An antibody Fv against a molybdenum cofactor biosynthesis protein

A tryptophan on one of the target's helices is the landmark of this site, and the starting antibody surrounds it with side chains from both chains. The target is molybdenum cofactor biosynthesis protein, possibly a single domain of it. All structures and binding changes here are computed, with a score standing in for laboratory measurement.

Target sequence: MNAQTMPHSGRIILPLLDNNGAPMPHDALVRSLADTFGGVTASPARGAWIARDGRTDDEPVVVYAISSDQPPHRLLCAAAWVLSATLQDAVFVEIDGAATILHR

Starting Fv: VH: QVQLQQSGAEVKKPGESLKISCKGSGYTFTDYLVGWVRQMPGKGLEWMGIIMPDLNMKRYSPSFQGQVTISADKSISTAYMQWSSLKASDTAMYYCARGGSPIVTDDDAYFDLYFAIWGQGTMVTVSS VL: DIQMTQSPSTLSASVGDRVTITCRASQSIRNYLAWYQQKPGKAPKLLIYQASTLQSGVPSRFSGSESGTEFTLTISSLQPDDFATYYCQQTYVLLLTFGQGTKLEIK

A model of the two together, with the target as the first chain:
Amino acid sequence: MNAQTMPHSGRIILPLLDNNGAPMPHDALVRSLADTFGGVTASPARGAWIARDGRTDDEPVVVYAISSDQPPHRLLCAAAWVLSATLQDAVFVEIDGAATILHR
Amino acid sequence: QVQLQQSGAEVKKPGESLKISCKGSGYTFTDYLVGWVRQMPGKGLEWMGIIMPDLNMKRYSPSFQGQVTISADKSISTAYMQWSSLKASDTAMYYCARGGSPIVTDDDAYFDLYFAIWGQGTMVTVSS
Amino acid sequence: DIQMTQSPSTLSASVGDRVTITCRASQSIRNYLAWYQQKPGKAPKLLIYQASTLQSGVPSRFSGSESGTEFTLTISSLQPDDFATYYCQQTYVLLLTFGQGTKLEIK
Repeated sequence: MNAQTMPHSGRIILPLLDNNGAPMPHDALVRSLADTFGGVTASPARGAWIARDGRTDDEPVVVYAISSDQPPHRLLCAAAWVLSATLQDAVFVEIDGAATILHR
Repeated sequence: QVQLQQSGAEVKKPGESLKISCKGSGYTFTDYLVGWVRQMPGKGLEWMGIIMPDLNMKRYSPSFQGQVTISADKSISTAYMQWSSLKASDTAMYYCARGGSPIVTDDDAYFDLYFAIWGQGTMVTVSS
Repeated sequence: DIQMTQSPSTLSASVGDRVTITCRASQSIRNYLAWYQQKPGKAPKLLIYQASTLQSGVPSRFSGSESGTEFTLTISSLQPDDFATYYCQQTYVLLLTFGQGTKLEIK
């Protein structure tokens, strides 16, 4: 069997809970991403960030990993959709090895 | 010129199916969100749901989840709303509307969910 | 869900009056608020987005402002064409919500 190459990859990192402490709609997001890109791997993880004021943010997250033959801007659109579906101020997205933080 | 052209008025009976359309023209259809808004006779505006046609990603208002299906065919720049079994309480005006800016421009994402362009509306009347 | 509470429900005014319509969000939505005008039998028309930015082609007598979770639409000198129903909408997060509307009637 020949190898199948997916020229684009991405990760979207989303907190387990929104800023109000309510569950994020991770099951619905998994279905949407899988339908859109043909598959997604959702992995629980721990995210730790140092804010500019020195405060440490430390929280459970879900990492959505996507491999795709689709253009990179579609991964950015997916990340923007994820952000618009939540109460988060920002979302981390990595596209083809390059990290971007989308801010409201 | 940027337009959303909706399908014509419908008169239906309870239990019948219906699919109404919203065709976008004068812009790149896949760059923008399309929302659906219901207005019952003499009542206010109710957001029903929204779709990102390029990625077929959609979200419904809880009041409408399971009641309607939102879809899009990007090859003909058209969004749809579909009922499998209409009820008399579905009698209303239905608007489609487009976002004010592209979701992504260059390597940036925009993030304001207002509706700048509106279709003319589709009146749906469901009666025995 | 973010609720938008709009007041008053009905407002009677005369041509030339200064009119203020208020919309309150149940939680912070920053400046992500839009105002729409709707006349009978017509689709809504965007007036203002981002709380205070005037949409192209909208007369300068319309303005918007915010203070915390309270948003106002002001018409500085009411014209005959301004008798309509006005809606606010939070545009901050999906599960978008409208205010219930304010009907502006001629006195």

Numbering is sequential along each chain. Antibody residues are marked heavy or light, and unmarked residues are the target's. Each step is compared with the parent sequence, the best design up to that point.

The first step combines heavy Leu33Gly, heavy Met57Glu and light Tyr32Trp, and predicted affinity is much lower. In the parent, heavy Leu33 rests on the landmark Trp81, heavy Met57 lies against Ser32, Leu33, Thr36, Ala78 and Trp81, and light Tyr32 grazes Arg104. The variant cannot be placed reliably. Removing a side chain and putting a charge in this largely nonpolar patch are both plausible causes.

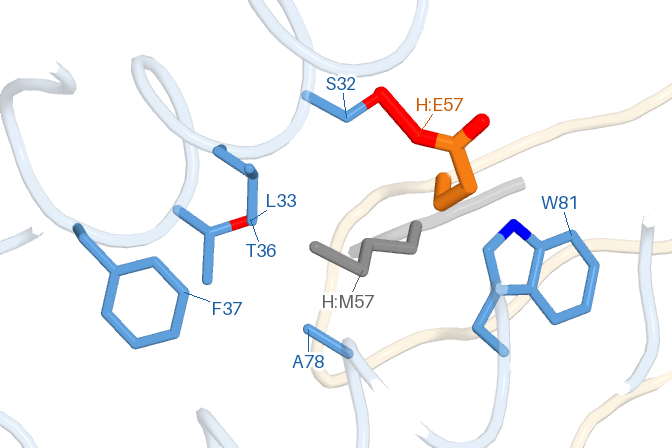
Heavy Met57Glu near Leu33, Thr36 and Trp81, with the old side chain gray, the new one orange and target residues blue. Throughout, dashed lines are the polar contacts of just the one model drawn; the description keeps to bonds found in a majority of the models.

Heavy Leu113Tyr, in CDR-H3, is predicted to be harmless. The tyrosine keeps the leucine's contact with Ser84 and adds a hydrogen bond to it, while light Arg30 loses its salt bridge to Asp89. With no net gain, the parent stays.

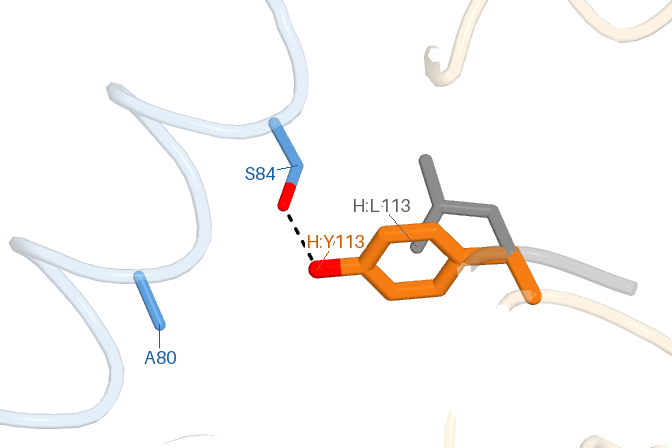
Heavy Leu113Tyr beside Ala80 and Ser84.

Heavy Asp54Ser, heavy Phe111Leu and light Leu94Pro together are far inferior by the score, and give no dependable model. Serine cannot keep heavy Asp54's salt bridge to Arg74, and leucine is smaller than the ring that covered Ala80, Leu83 and Ser84. Proline, lacking an amide hydrogen, may break the backbone hydrogen bond between light Leu94 and Ser84. Any of these could contribute.

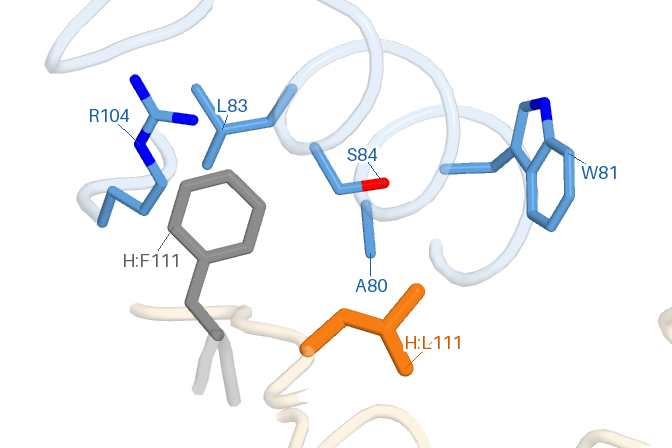
Heavy Phe111Leu with Ala80, Trp81, Leu83 and Ser84.

Light Val93Ile, in CDR-L3, leaves predicted affinity about the same. The longer side chain adds Ala85 to its contacts with Thr86 and Leu87, but heavy Ile50 slips off Trp81 and heavy Met57 off Leu33 and Ala78. It is not kept.

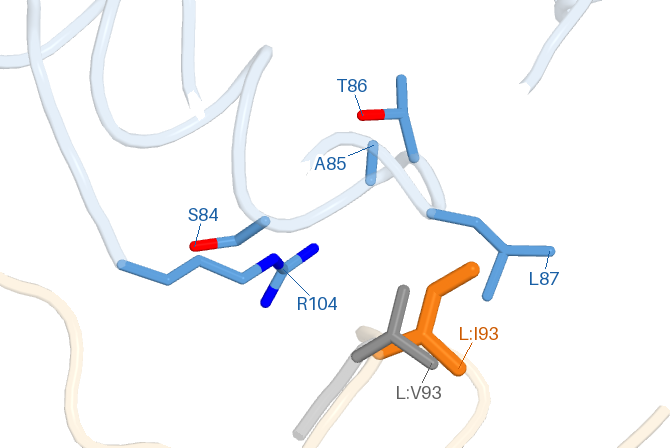
Light Val93Ile near Ala85, Thr86 and Leu87.

The next step, heavy Met52Ile and Met57Ile with light Leu94Tyr, is predicted to be very harmful. All three original residues touch Trp81, with heavy Met52 also reaching Cys77. Branched isoleucines may fit this surface less well than flexible methionines, but the variant's position is too uncertain to tell, and the tyrosine may share the blame.

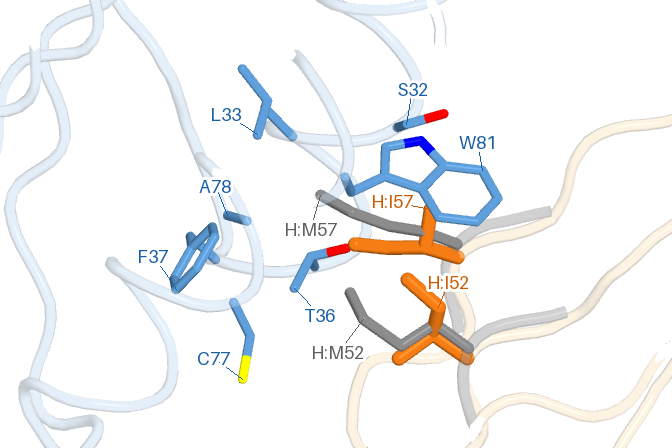
Heavy Met57Ile and Met52Ile, laid onto the parent's pose, around Thr36, Cys77 and Trp81.

With light Val93Ala, the design is level with the parent by the score and is set aside. Alanine gives up the valine's packing on Thr86 and Leu87 and only brushes Ser84 and Leu87. Since both a larger and a smaller residue are tolerated, this side chain probably contributes little.

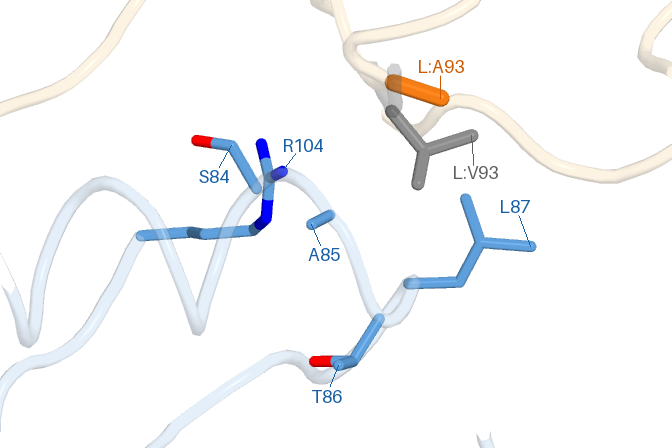
Light Val93Ala near Ser84, Thr86 and Leu87.

Heavy Asp108Gln with light Tyr32Arg and Tyr92Arg is predicted to be neutral, so the parent stands. Heavy Gln108 reaches His103 and the backbone of Arg104, where the aspartate only skimmed Leu76. Light Arg32 makes no lasting contact. Light Arg92 trades packing on Leu87 for a hydrogen bond to its backbone and forms a salt bridge with Asp89, but sits close to the like charge of Arg104. That repulsion, and lost heavy-chain packing on Cys77, Trp81 and Leu83, may offset the new bonds.

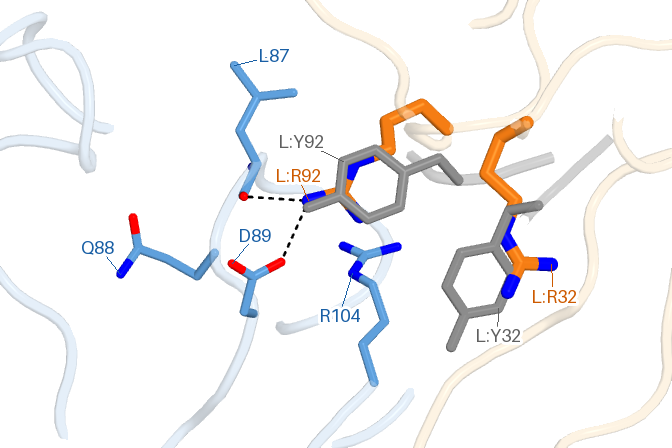
Light Tyr92Arg and Tyr32Arg near Leu87, Asp89 and Arg104.

For heavy Ile50Leu, Leu55Glu and Phe111Ser, predicted affinity is far lower, and no convincing complex forms. In the parent, heavy Ile50 touches Trp81, and heavy Leu55 nestles among Thr36, Arg74, Cys77 and Ala78. Putting a carboxylate there while stripping the ring from heavy position 111 probably sacrifices too much nonpolar contact, although the effects cannot be separated.

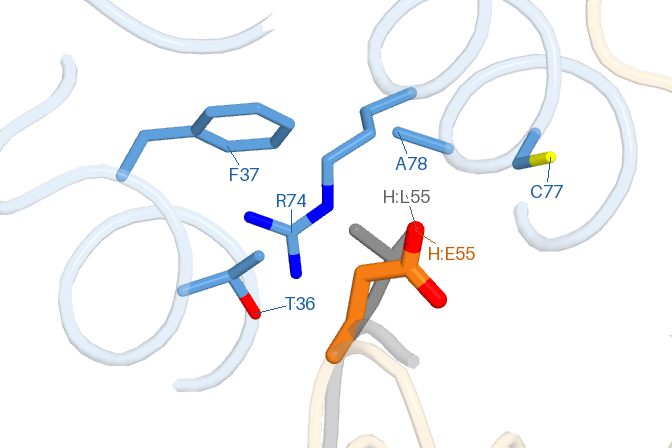
Heavy Leu55Glu, laid onto the parent's pose, among Thr36, Arg74, Cys77 and Ala78.

Heavy Leu55Tyr alone is inferior by the score. The ring still meets Thr36, Arg74 and Cys77, but the contact with Ala78 and the backbone hydrogen bond to Thr36 are gone, and heavy Ile50 leaves Trp81. Tyrosine, with its bulk and polar tip, seems a poorer fit for this niche.

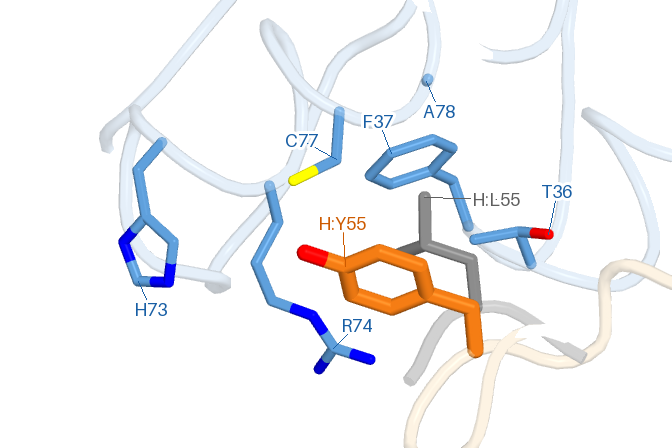
Heavy Leu55Tyr with Thr36, Arg74, Cys77 and Ala78.

Light Arg30Ser, in CDR-L1, makes no real difference to predicted affinity and is not adopted. The salt bridge to Asp89 disappears with nothing in its place, so it is probably dispensable, as ion pairs exposed to water often are.

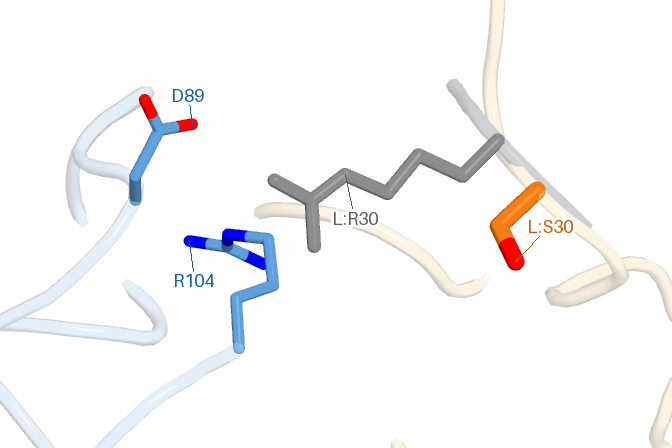
Light Arg30Ser near Asp89 and Arg104.

Heavy Leu55Phe, heavy Ile103Leu and light Leu94Asn are predicted to be harmless as a set, and the parent is retained. Heavy Phe55 loses the same Ala78 contact and Thr36 bond as tyrosine did, so those losses need not lower the score. Heavy Leu103 settles onto Ala80, which the isoleucine hardly reached. Light Asn94 leaves Trp81, but keeps the backbone bond to Ser84 and adds another hydrogen bond to it. Gains may be masking losses.

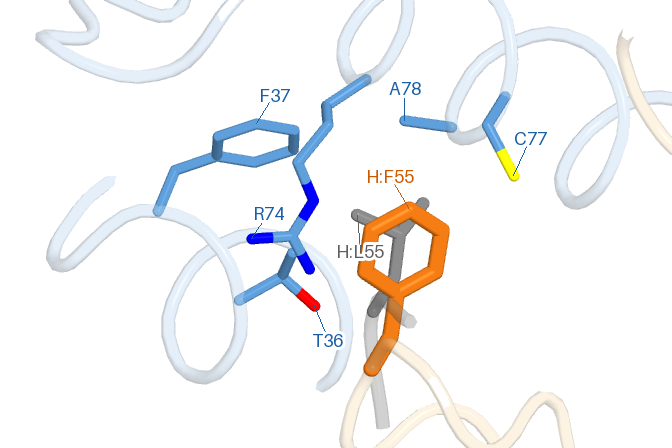
Heavy Leu55Phe with Thr36, Arg74, Cys77 and Ala78.

Heavy Leu33Met with light Arg30Trp and Val93Leu is far inferior by the score, with no trustworthy placement. The original residues meet Trp81, Asp89 and the Thr86–Leu87 loop, respectively. Both light positions have tolerated other replacements, which casts some suspicion on heavy Leu33Met, but a bulky tryptophan could be equally disruptive.

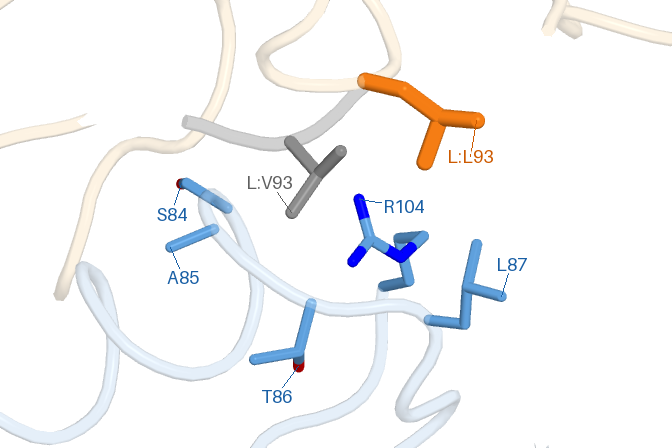
Light Val93Leu near Ala85, Thr86 and Leu87.

After heavy Leu55Met, predicted affinity is essentially unchanged, and leucine stays. Methionine keeps the leucine's packing and extends to Phe37, though the backbone bond to Thr36 is lost. A flexible nonpolar chain appears to suit the niche about equally well.

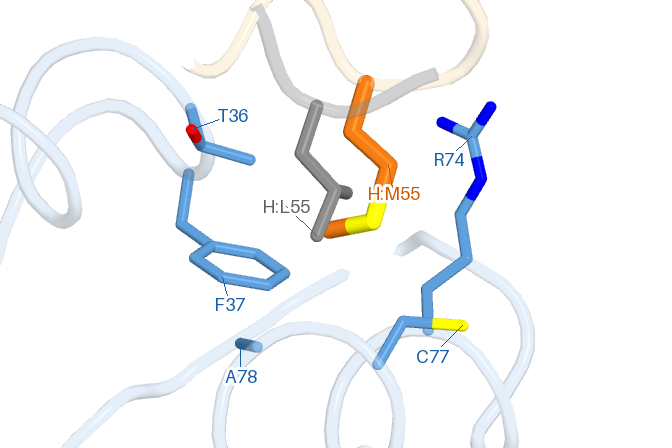
Heavy Leu55Met with Thr36, Phe37, Arg74 and Ala78.

Heavy Arg59Asn, heavy Phe111Met and light Leu94Phe together are superior by the score and become the parent sequence. Heavy Asn59 stays on Trp81, without the arginine's charge. Heavy Met111 keeps Ala80 and Ser84 and exchanges Leu83 for Trp81. Light Phe94 retains the leucine's contacts with Trp81, Ser84 and Ala85, including the backbone bond, and light Tyr92 gains a hydrogen bond to Asp89. A closer fit around the tryptophan is a reasonable reading, but no single replacement can be credited.

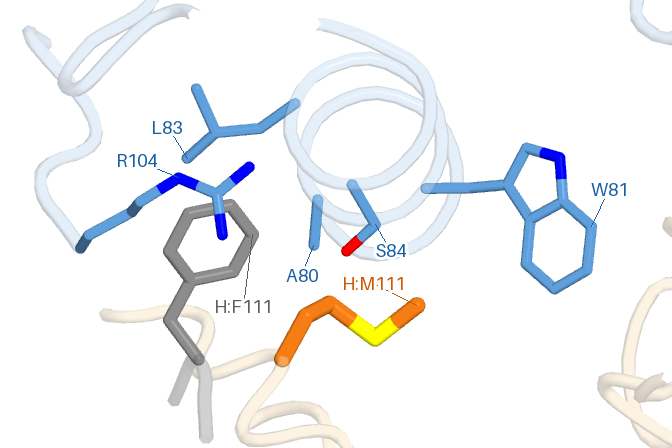
Heavy Phe111Met with Ala80, Trp81, Leu83 and Ser84.

On this new parent, heavy Asp54Gly, heavy Leu55Tyr and light Tyr92Lys are predicted to be harmful. Glycine forfeits the salt bridge to Arg74. Heavy Tyr55 hydrogen-bonds to Arg74 and, through its backbone, to Thr36, but no longer packs on Thr36 or Ala78. Light Lys92 forms a salt bridge with Asp89 and lets go of Leu87. The new polar contacts apparently fail to cover the losses, which fits the earlier result for tyrosine alone.

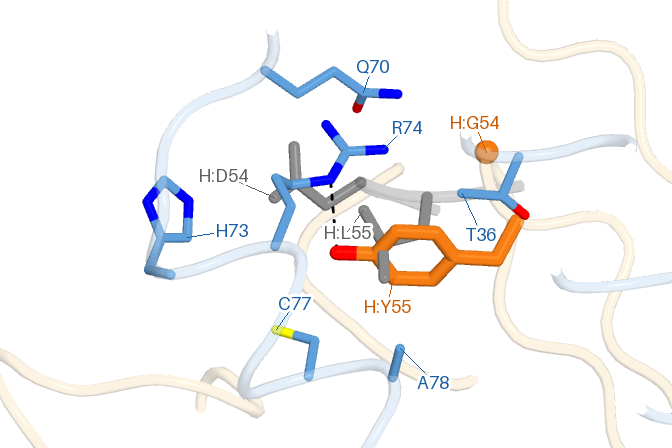
Heavy Leu55Tyr and Asp54Gly near Thr36, Arg74, Cys77 and Ala78.

With heavy Val104Tyr, in CDR-H3, predicted affinity is higher, and the replacement is kept. The parent's valine touches His73 and Cys77, and tyrosine holds both while adding Leu76. The larger ring probably helps by covering more of this helix face.

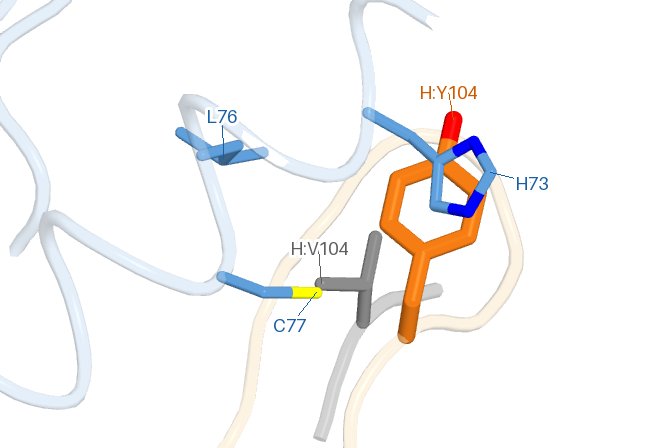
Heavy Val104Tyr against His73, Leu76 and Cys77.

The best design therefore carries heavy Arg59Asn, Val104Tyr and Phe111Met, with light Leu94Phe. It is far superior to the start by the score, though its modelled interface is only moderately confident.

Final Fv: VH: QVQLQQSGAEVKKPGESLKISCKGSGYTFTDYLVGWVRQMPGKGLEWMGIIMPDLNMKNYSPSFQGQVTISADKSISTAYMQWSSLKASDTAMYYCARGGSPIYTDDDAYMDLYFAIWGQGTMVTVSS VL: DIQMTQSPSTLSASVGDRVTITCRASQSIRNYLAWYQQKPGKAPKLLIYQASTLQSGVPSRFSGSESGTEFTLTISSLQPDDFATYYCQQTYVFLLTFGQGTKLEIK

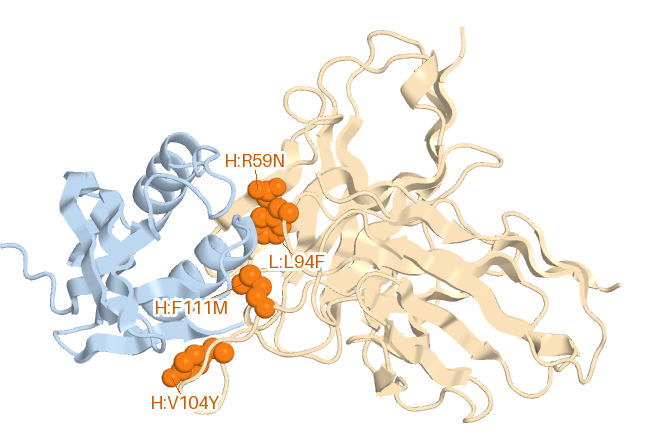
The whole final complex, with the target pale blue, the antibody pale orange and side chains that differ from the start as orange spheres.

The predictions favor a largely nonpolar enclosure of Trp81, made by heavy Leu33, Ile50, Met52, Met57 and Met111 and light Phe94, with neutral heavy Asn59 alongside. Light position 94 also keeps a backbone hydrogen bond to Ser84. Along the same helix, they favor tyrosine at heavy 104 over His73, Leu76 and Cys77, leucine or methionine at heavy 55, and probably aspartate at heavy 54 facing Arg74. Light Tyr92 ties in Leu87, Asp89 and Arg104, while light positions 30 and 93 allow small side chains.

They disfavor tyrosine at heavy 55 and, on the weaker evidence of combined replacements, glutamate at heavy 55 or 57, tiny residues at heavy 33 or 111, and proline at light 94. Extra polar bonds alone bring no clear predicted gain, so fitting the helix around the tryptophan looks the more promising route.